Minibinder design against a bacterial DUF721 domain-containing protein

The starting design was an 81-residue minibinder with two helices, both lying against the target, a bacterial DUF721 domain-containing protein. Every structure and every effect on binding described here was computed, not measured.

Target sequence: MRSKNTIHIADLLKRVLGDRKFRQGVRKAEIALHWNEIVGPEIASRTRPVQLFRGRLIVECDHDVWRTELTFLKPEILKRIAEVEGEGAVKEIFLK

Starting design: SETRALIIVIRILLRLFRSRYRRLRRRARRLRRRLAAGGLSRRERRRLEREERAVSTQAFIVNNFIQGLADHLADVIREAQ

The two are predicted to dock like this:
Amino acid sequence: MRSKNTIHIADLLKRVLGDRKFRQGVRKAEIALHWNEIVGPEIASRTRPVQLFRGRLIVECDHDVWRTELTFLKPEILKRIAEVEGEGAVKEIFLK
Amino acid sequence: SETRALIIVIRILLRLFRSRYRRLRRRARRLRRRLAAGGLSRRERRRLEREERAVSTQAFIVNNFIQGLADHLADVIREAQ
């Protein structure tokens, strides 16, 4: 006897890939893919996003001298992130 | 049930992505140790720096997939109550 409501792996994967929480994670991941565009090539060569959690983006700098300069640039970087990824994607930037 | 099957699929995906994340983090740490040790030509150092950045970017991406999947799983479990 064939079941009318057979569960297929493809359907389950569609539900996972279409889920709003998962798609939000995919959108947040795009910050790293667009990092060069967001901060410009000079800054991008000396920094990397390492974590995003609850709107807090942690960015690692190669050298301490760039940490000071990037502190001045945080408002501009936040503005550019909002332009690329939408308002609320990142609320604050922590430099480490 | 469909809900149980969905939970299983999400848990499998989480295990796979978390395993990938751990491997990427280990690779990044090894690259950083090699860069800190010195003795590299300028060209070699630049090459390893590029590799370390690529690995760190991949780890960031995978971690956000993990966060999205974990949030979805929490929703599915909550709604099954």

On the binder's first helix, Ala5, Leu6, Val9 and Ile10 covered a nonpolar patch around target Ile7, Leu12 and Val16, and Glu2 formed a salt bridge with target Arg15. On the second helix, Phe60 sat between a helix and strands of the target, followed by Ile61, Asn64, Phe65 and Leu69 along the target surface from Leu33 to Phe22. Near the binder's C-terminus, His72 hydrogen-bonded to target Asp19 and Asp75 paired with target Lys21. Each new design was made from, and compared with, the best so far, called the template.

1. L6M gave a poorer predicted binder. Binder Leu6 had packed against target Leu12 and Arg15, and methionine kept both while also reaching target Val16. The extra contact brought no benefit, perhaps because a flexible, unbranched chain fitted this spot less snugly than leucine.

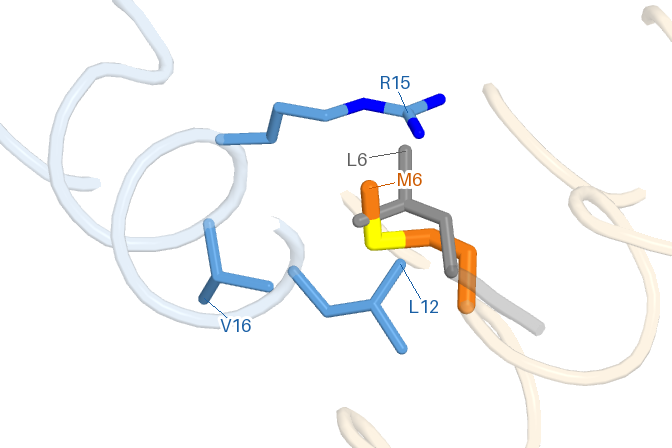
The L6M mutation beside target Leu12, Arg15 and Val16, with the old side chain in gray, the new one in orange and target residues in blue. Each close-up shows one of several predicted models, with close polar atoms joined by dashes; the text follows the consensus of the predictions, so the two can differ.

2. With V9N and N64D together, the modelled interaction got weaker. Binder Val9 had rested on target Leu12, whereas asparagine only grazed target Val16. Binder Asn64 had lain against target Lys28 and Ala29; aspartate formed a salt bridge with the lysine but left the alanine. Contacts also shifted elsewhere, with binder Glu2, Ala5 and Leu6 each losing one and Leu13, Phe17 and Thr57 each gaining one. A polar group on the nonpolar patch may have been costly, but neither mutation was tested alone.

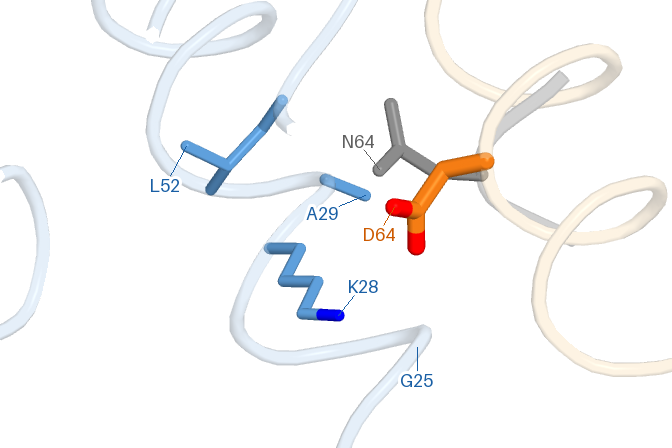
N64D with target Gly25, Lys28, Ala29 and Leu52.

3. L69W underperformed badly in silico. Binder Leu69 had packed against target Phe22, and with tryptophan the binder could not be placed reliably. The double ring was probably too bulky for the space between the helices.

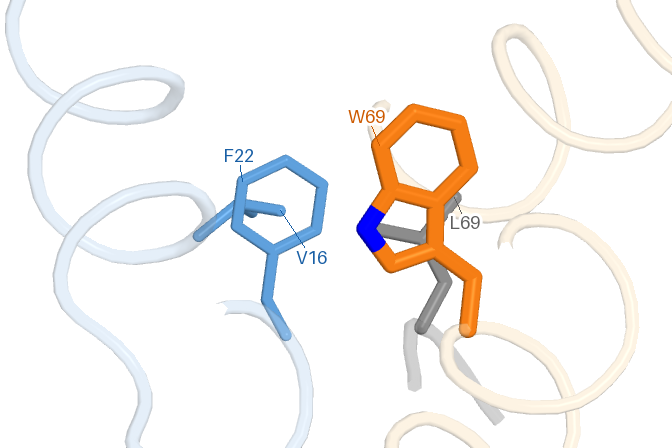
L69W with target Val16 and Phe22.

4. Combining F60V and H72S produced a far poorer predicted binder. Binder Phe60 had filled a pocket lined by target Ala29, Ala32, Pro49, Val50, Gln51, Leu52 and Leu57, while His72 had touched target Val16 and hydrogen-bonded to Asp19. Both replacements were smaller, and no dependable binding arrangement emerged. This design alone could not apportion the loss.

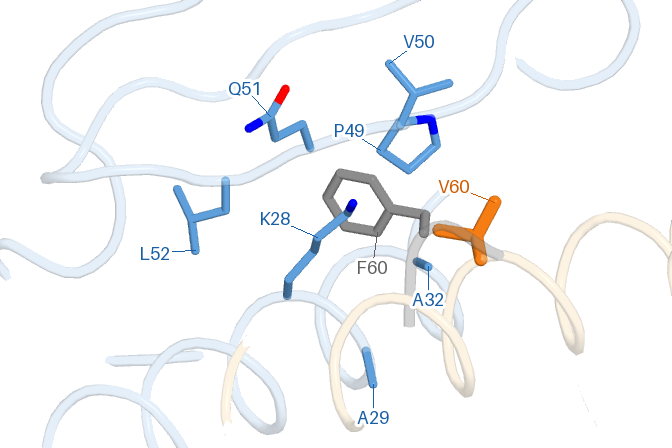
F60V with target residues including Ala29, Ala32, Pro49, Val50 and Leu52.

5. R4E with N64Q left predicted binding about the same. Binder position 4 had no stable contact with the target in either form. At position 64, glutamine stayed against target Ala29 and exchanged Lys28 for Gly25, suggesting room for a slightly longer neutral amide. The template was retained.

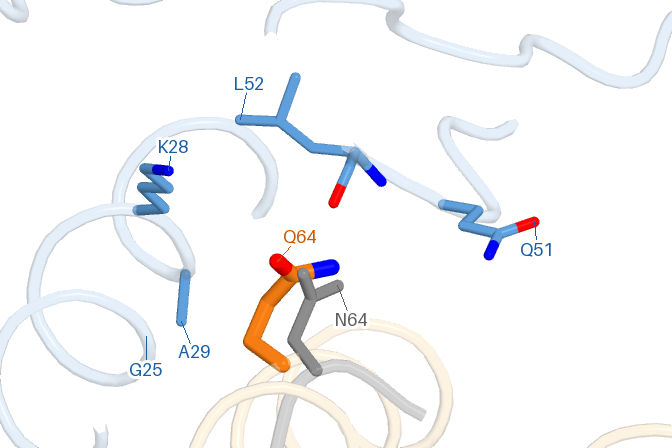
N64Q with target Gly25, Lys28, Ala29, Gln51 and Leu52.

6. G68P made the modelled interaction much weaker. Binder Gly68 had just brushed target Lys21 and Phe22, and the proline design had no trustworthy placement. Proline cannot donate a backbone hydrogen bond, so it probably distorted the second helix within its binding stretch, and its ring may also have crowded the target.

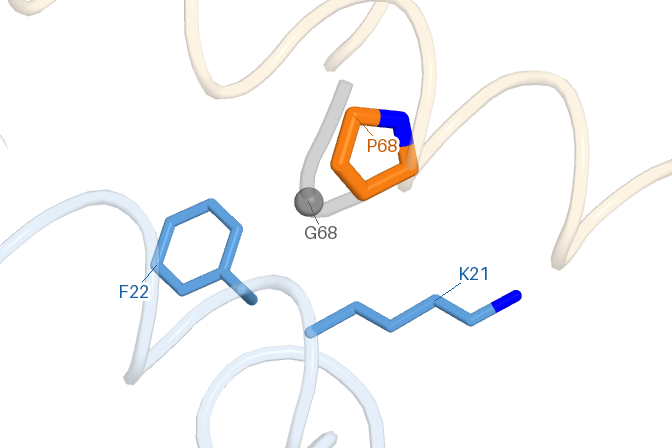
G68P with target Lys21 and Phe22.

7. The H72K design was a much poorer predicted binder. Lysine replaced the histidine's hydrogen bond to target Asp19 with a salt bridge, but lost the contact with target Val16. Binder Leu6 also came away from target Arg15. The compact ring apparently served a polar and a nonpolar neighbour at once, and an exposed charge pair was no substitute.

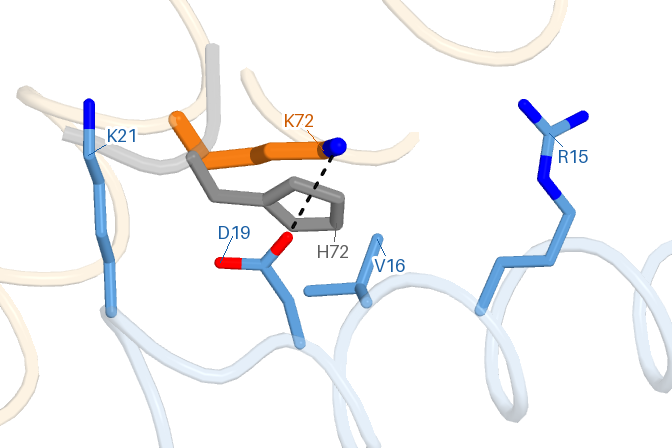
H72K with target Arg15, Val16, Asp19 and Lys21.

8. L13F underperformed the template in silico. The binder's Leu13 had only skimmed the target's Leu13 and Val16, and phenylalanine packed against both. However, binder Ile10 and His72 each lost their contact with target Val16, so the ring may have made room for itself at its neighbours' expense.

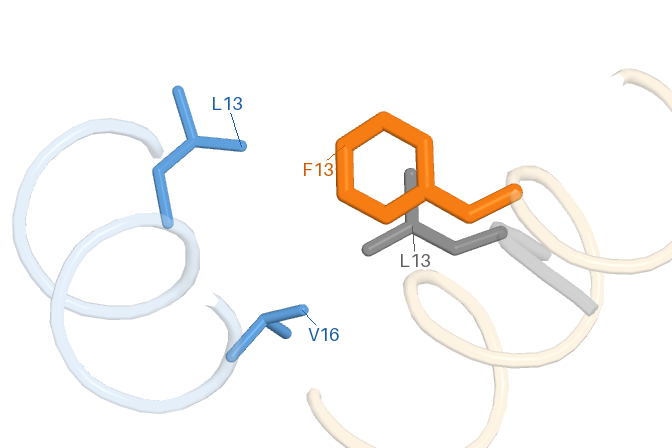
L13F with target Leu13 and Val16.

9. On its own, F60V weakened the modelled interaction sharply. The extensive packing of binder Phe60 gave way to a complex that could not be modelled with confidence, so this mutation was sufficient for a loss like that of design 4. Valine was presumably too short to fill the pocket between target Ala29, Ala32 and the strands.

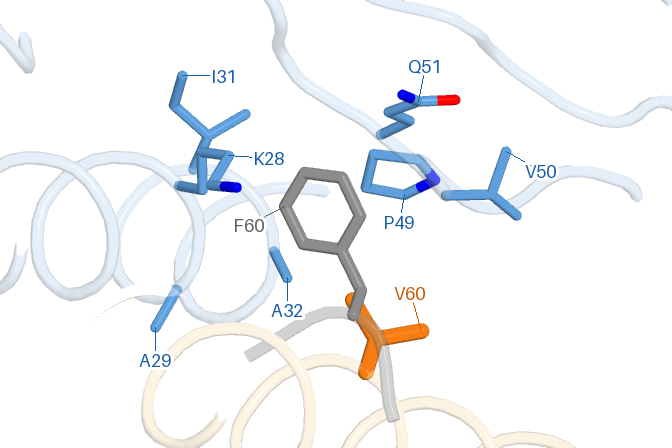
F60V with target residues including Ala29, Ile31, Ala32, Pro49 and Val50.

10. L6F yielded a far poorer predicted binder. Where leucine had fitted against target Leu12 and Arg15, phenylalanine left the binder without a reliable position. Taken with L6M, this suggested that the site depended on leucine's shape and that hydrophobicity alone was not enough.

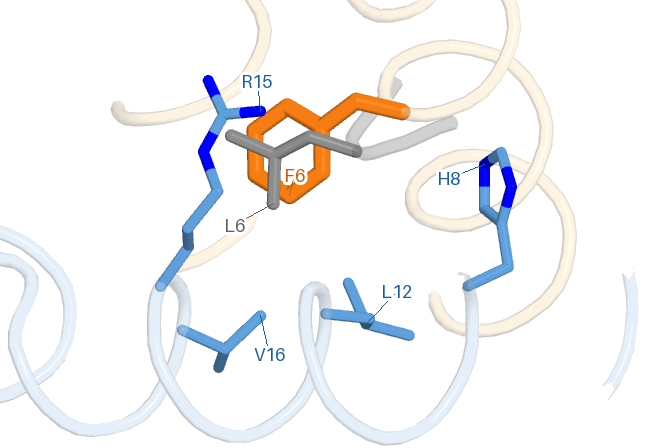
L6F with target His8, Leu12, Arg15 and Val16.

11. F65L outperformed the template in silico. Leucine packed against target Phe22 and Val26, just as phenylalanine had, so the contacts did not explain the gain. The smaller side chain may have let the helix settle more comfortably. This design became the template.

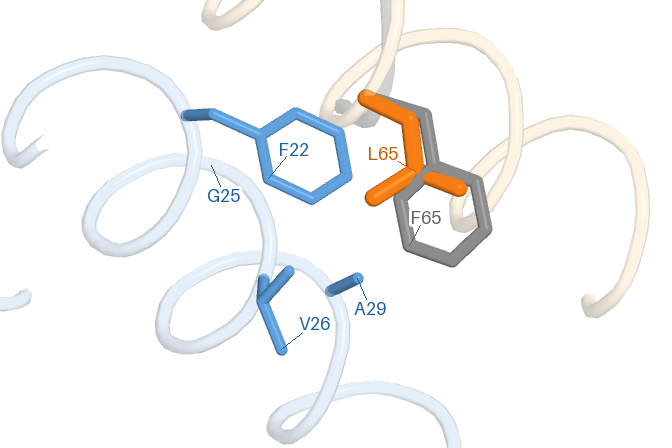
F65L with target Phe22, Gly25, Val26 and Ala29.

12. After R53Q, the modelled interaction was weaker. Binder Arg53 had made only glancing contact with target Ala44, Ser45 and Thr47, and glutamine was similarly loose against target Thr47 and Arg48. Such light contacts offered little explanation, though arginine's reach or charge may have mattered.

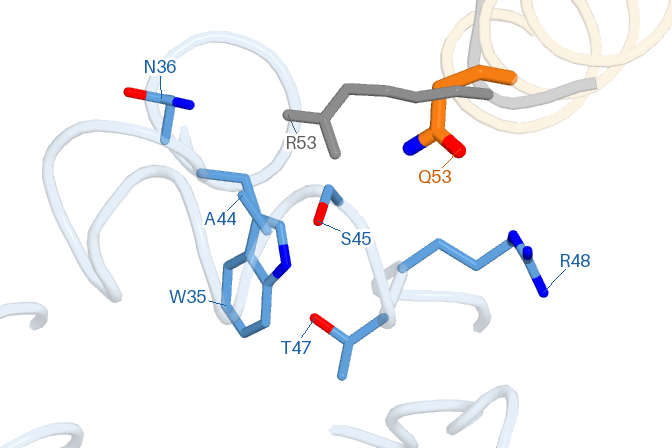
R53Q with target residues including Ala44, Ser45, Thr47 and Arg48.

13. R33A made no clear difference in silico. Neither arginine nor alanine at binder position 33 touched the target consistently, and the loss of a contact between binder Thr57 and target Ala32 had no evident cost. The mutation was not carried forward.

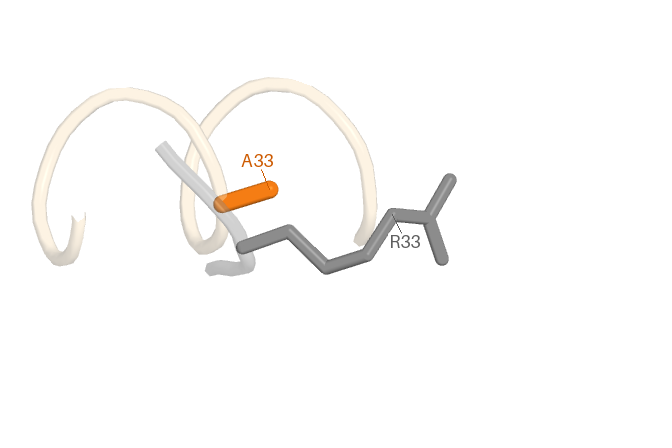
R33A, with no target residue near enough to be drawn.

14. N64R fell far below the template as a predicted binder. In this template, binder Asn64 had packed against target Gly25, Lys28 and Ala29; with arginine, no convincing complex was obtained. Since the design containing glutamine had held level, the likely problems were arginine's greater bulk and its positive charge next to target Lys28.

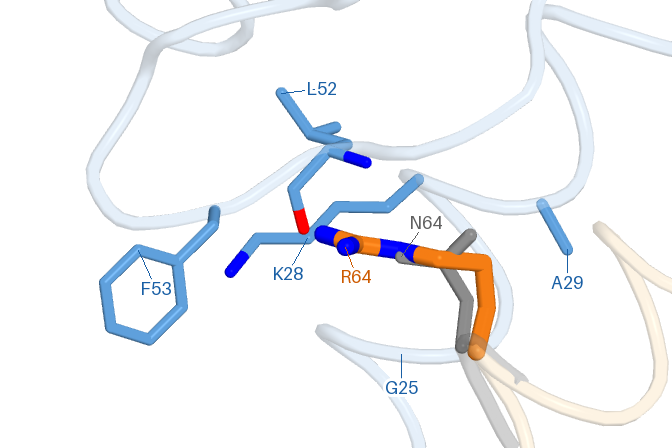
N64R laid onto the template's pose, with target Gly25, Lys28, Ala29, Leu52 and Phe53.

15. A28I gave a better predicted binder. Binder position 28 made no lasting contact with the target before or after, and the only interface change was that binder Thr57 left target Ala32. The contacts therefore did not account for the result, although isoleucine might have improved packing within the binder. This design became the template.

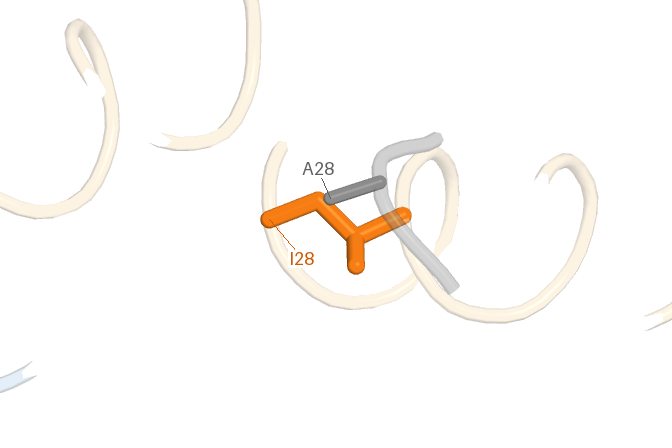
A28I, with no target residue within drawing range.

16. V9F and S56V together strengthened the modelled interaction. Binder Val9 had reached only target Leu12, whereas phenylalanine spread across target Ile9, Leu12, Leu13 and Val16. Valine at binder position 56 lay against target Arg48, as serine had. Binder Ala5 and Leu13 gained packing on target Leu12 and Val16 respectively, and binder Arg32 no longer sat close to the like charge of target Arg48. Fuller coverage of the nonpolar patch was a plausible cause, but the two mutations were not separated. Both were kept.

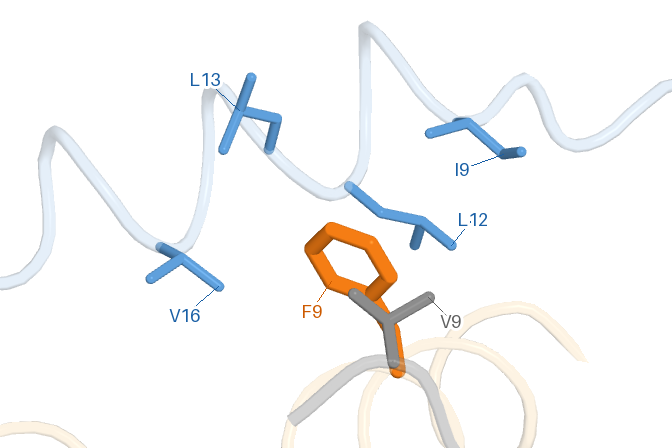
V9F with target Ile9, Leu12, Leu13 and Val16.

Design 16 was the best overall. It carried V9F, A28I, S56V and F65L, had a confidently modelled interface, and was a far better predicted binder than the starting design.

Final design: SETRALIIFIRILLRLFRSRYRRLRRRIRRLRRRLAAGGLSRRERRRLEREERAVVTQAFIVNNLIQGLADHLADVIREAQ

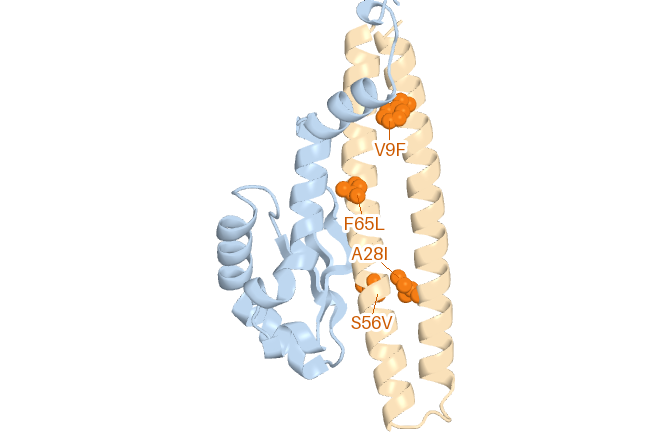
The final complex, with the target in pale blue, the binder in pale orange and side chains that differ from the start as orange spheres.

Against this target, the predictions favored nonpolar side chains matched in size to each site. On the binder's second helix, that meant a large ring, Phe60, in the pocket between target Ala29, Ala32 and the strands, and leucines at 65 and 69 against target Phe22. On the first helix, it meant leucines at 6 and 13 around target Leu12 and Val16. Phe9 on that patch and Val56 on target Arg48 were favored as a pair, and Ile28 helped from outside the interface.

Among the binder's polar positions, the predictions favored His72 between target Val16 and Asp19, a neutral amide at 64, and Arg53, which in the final model hydrogen-bonded to the backbone of target Ser45 and formed a salt bridge with Asp62. They argued against shrinking Phe60, putting aromatic rings at 6, 13 or 69, and introducing methionine at 6, arginine at 64, proline at 68 or lysine at 72. An added contact or salt bridge was no guarantee of stronger predicted binding when existing packing was lost with it.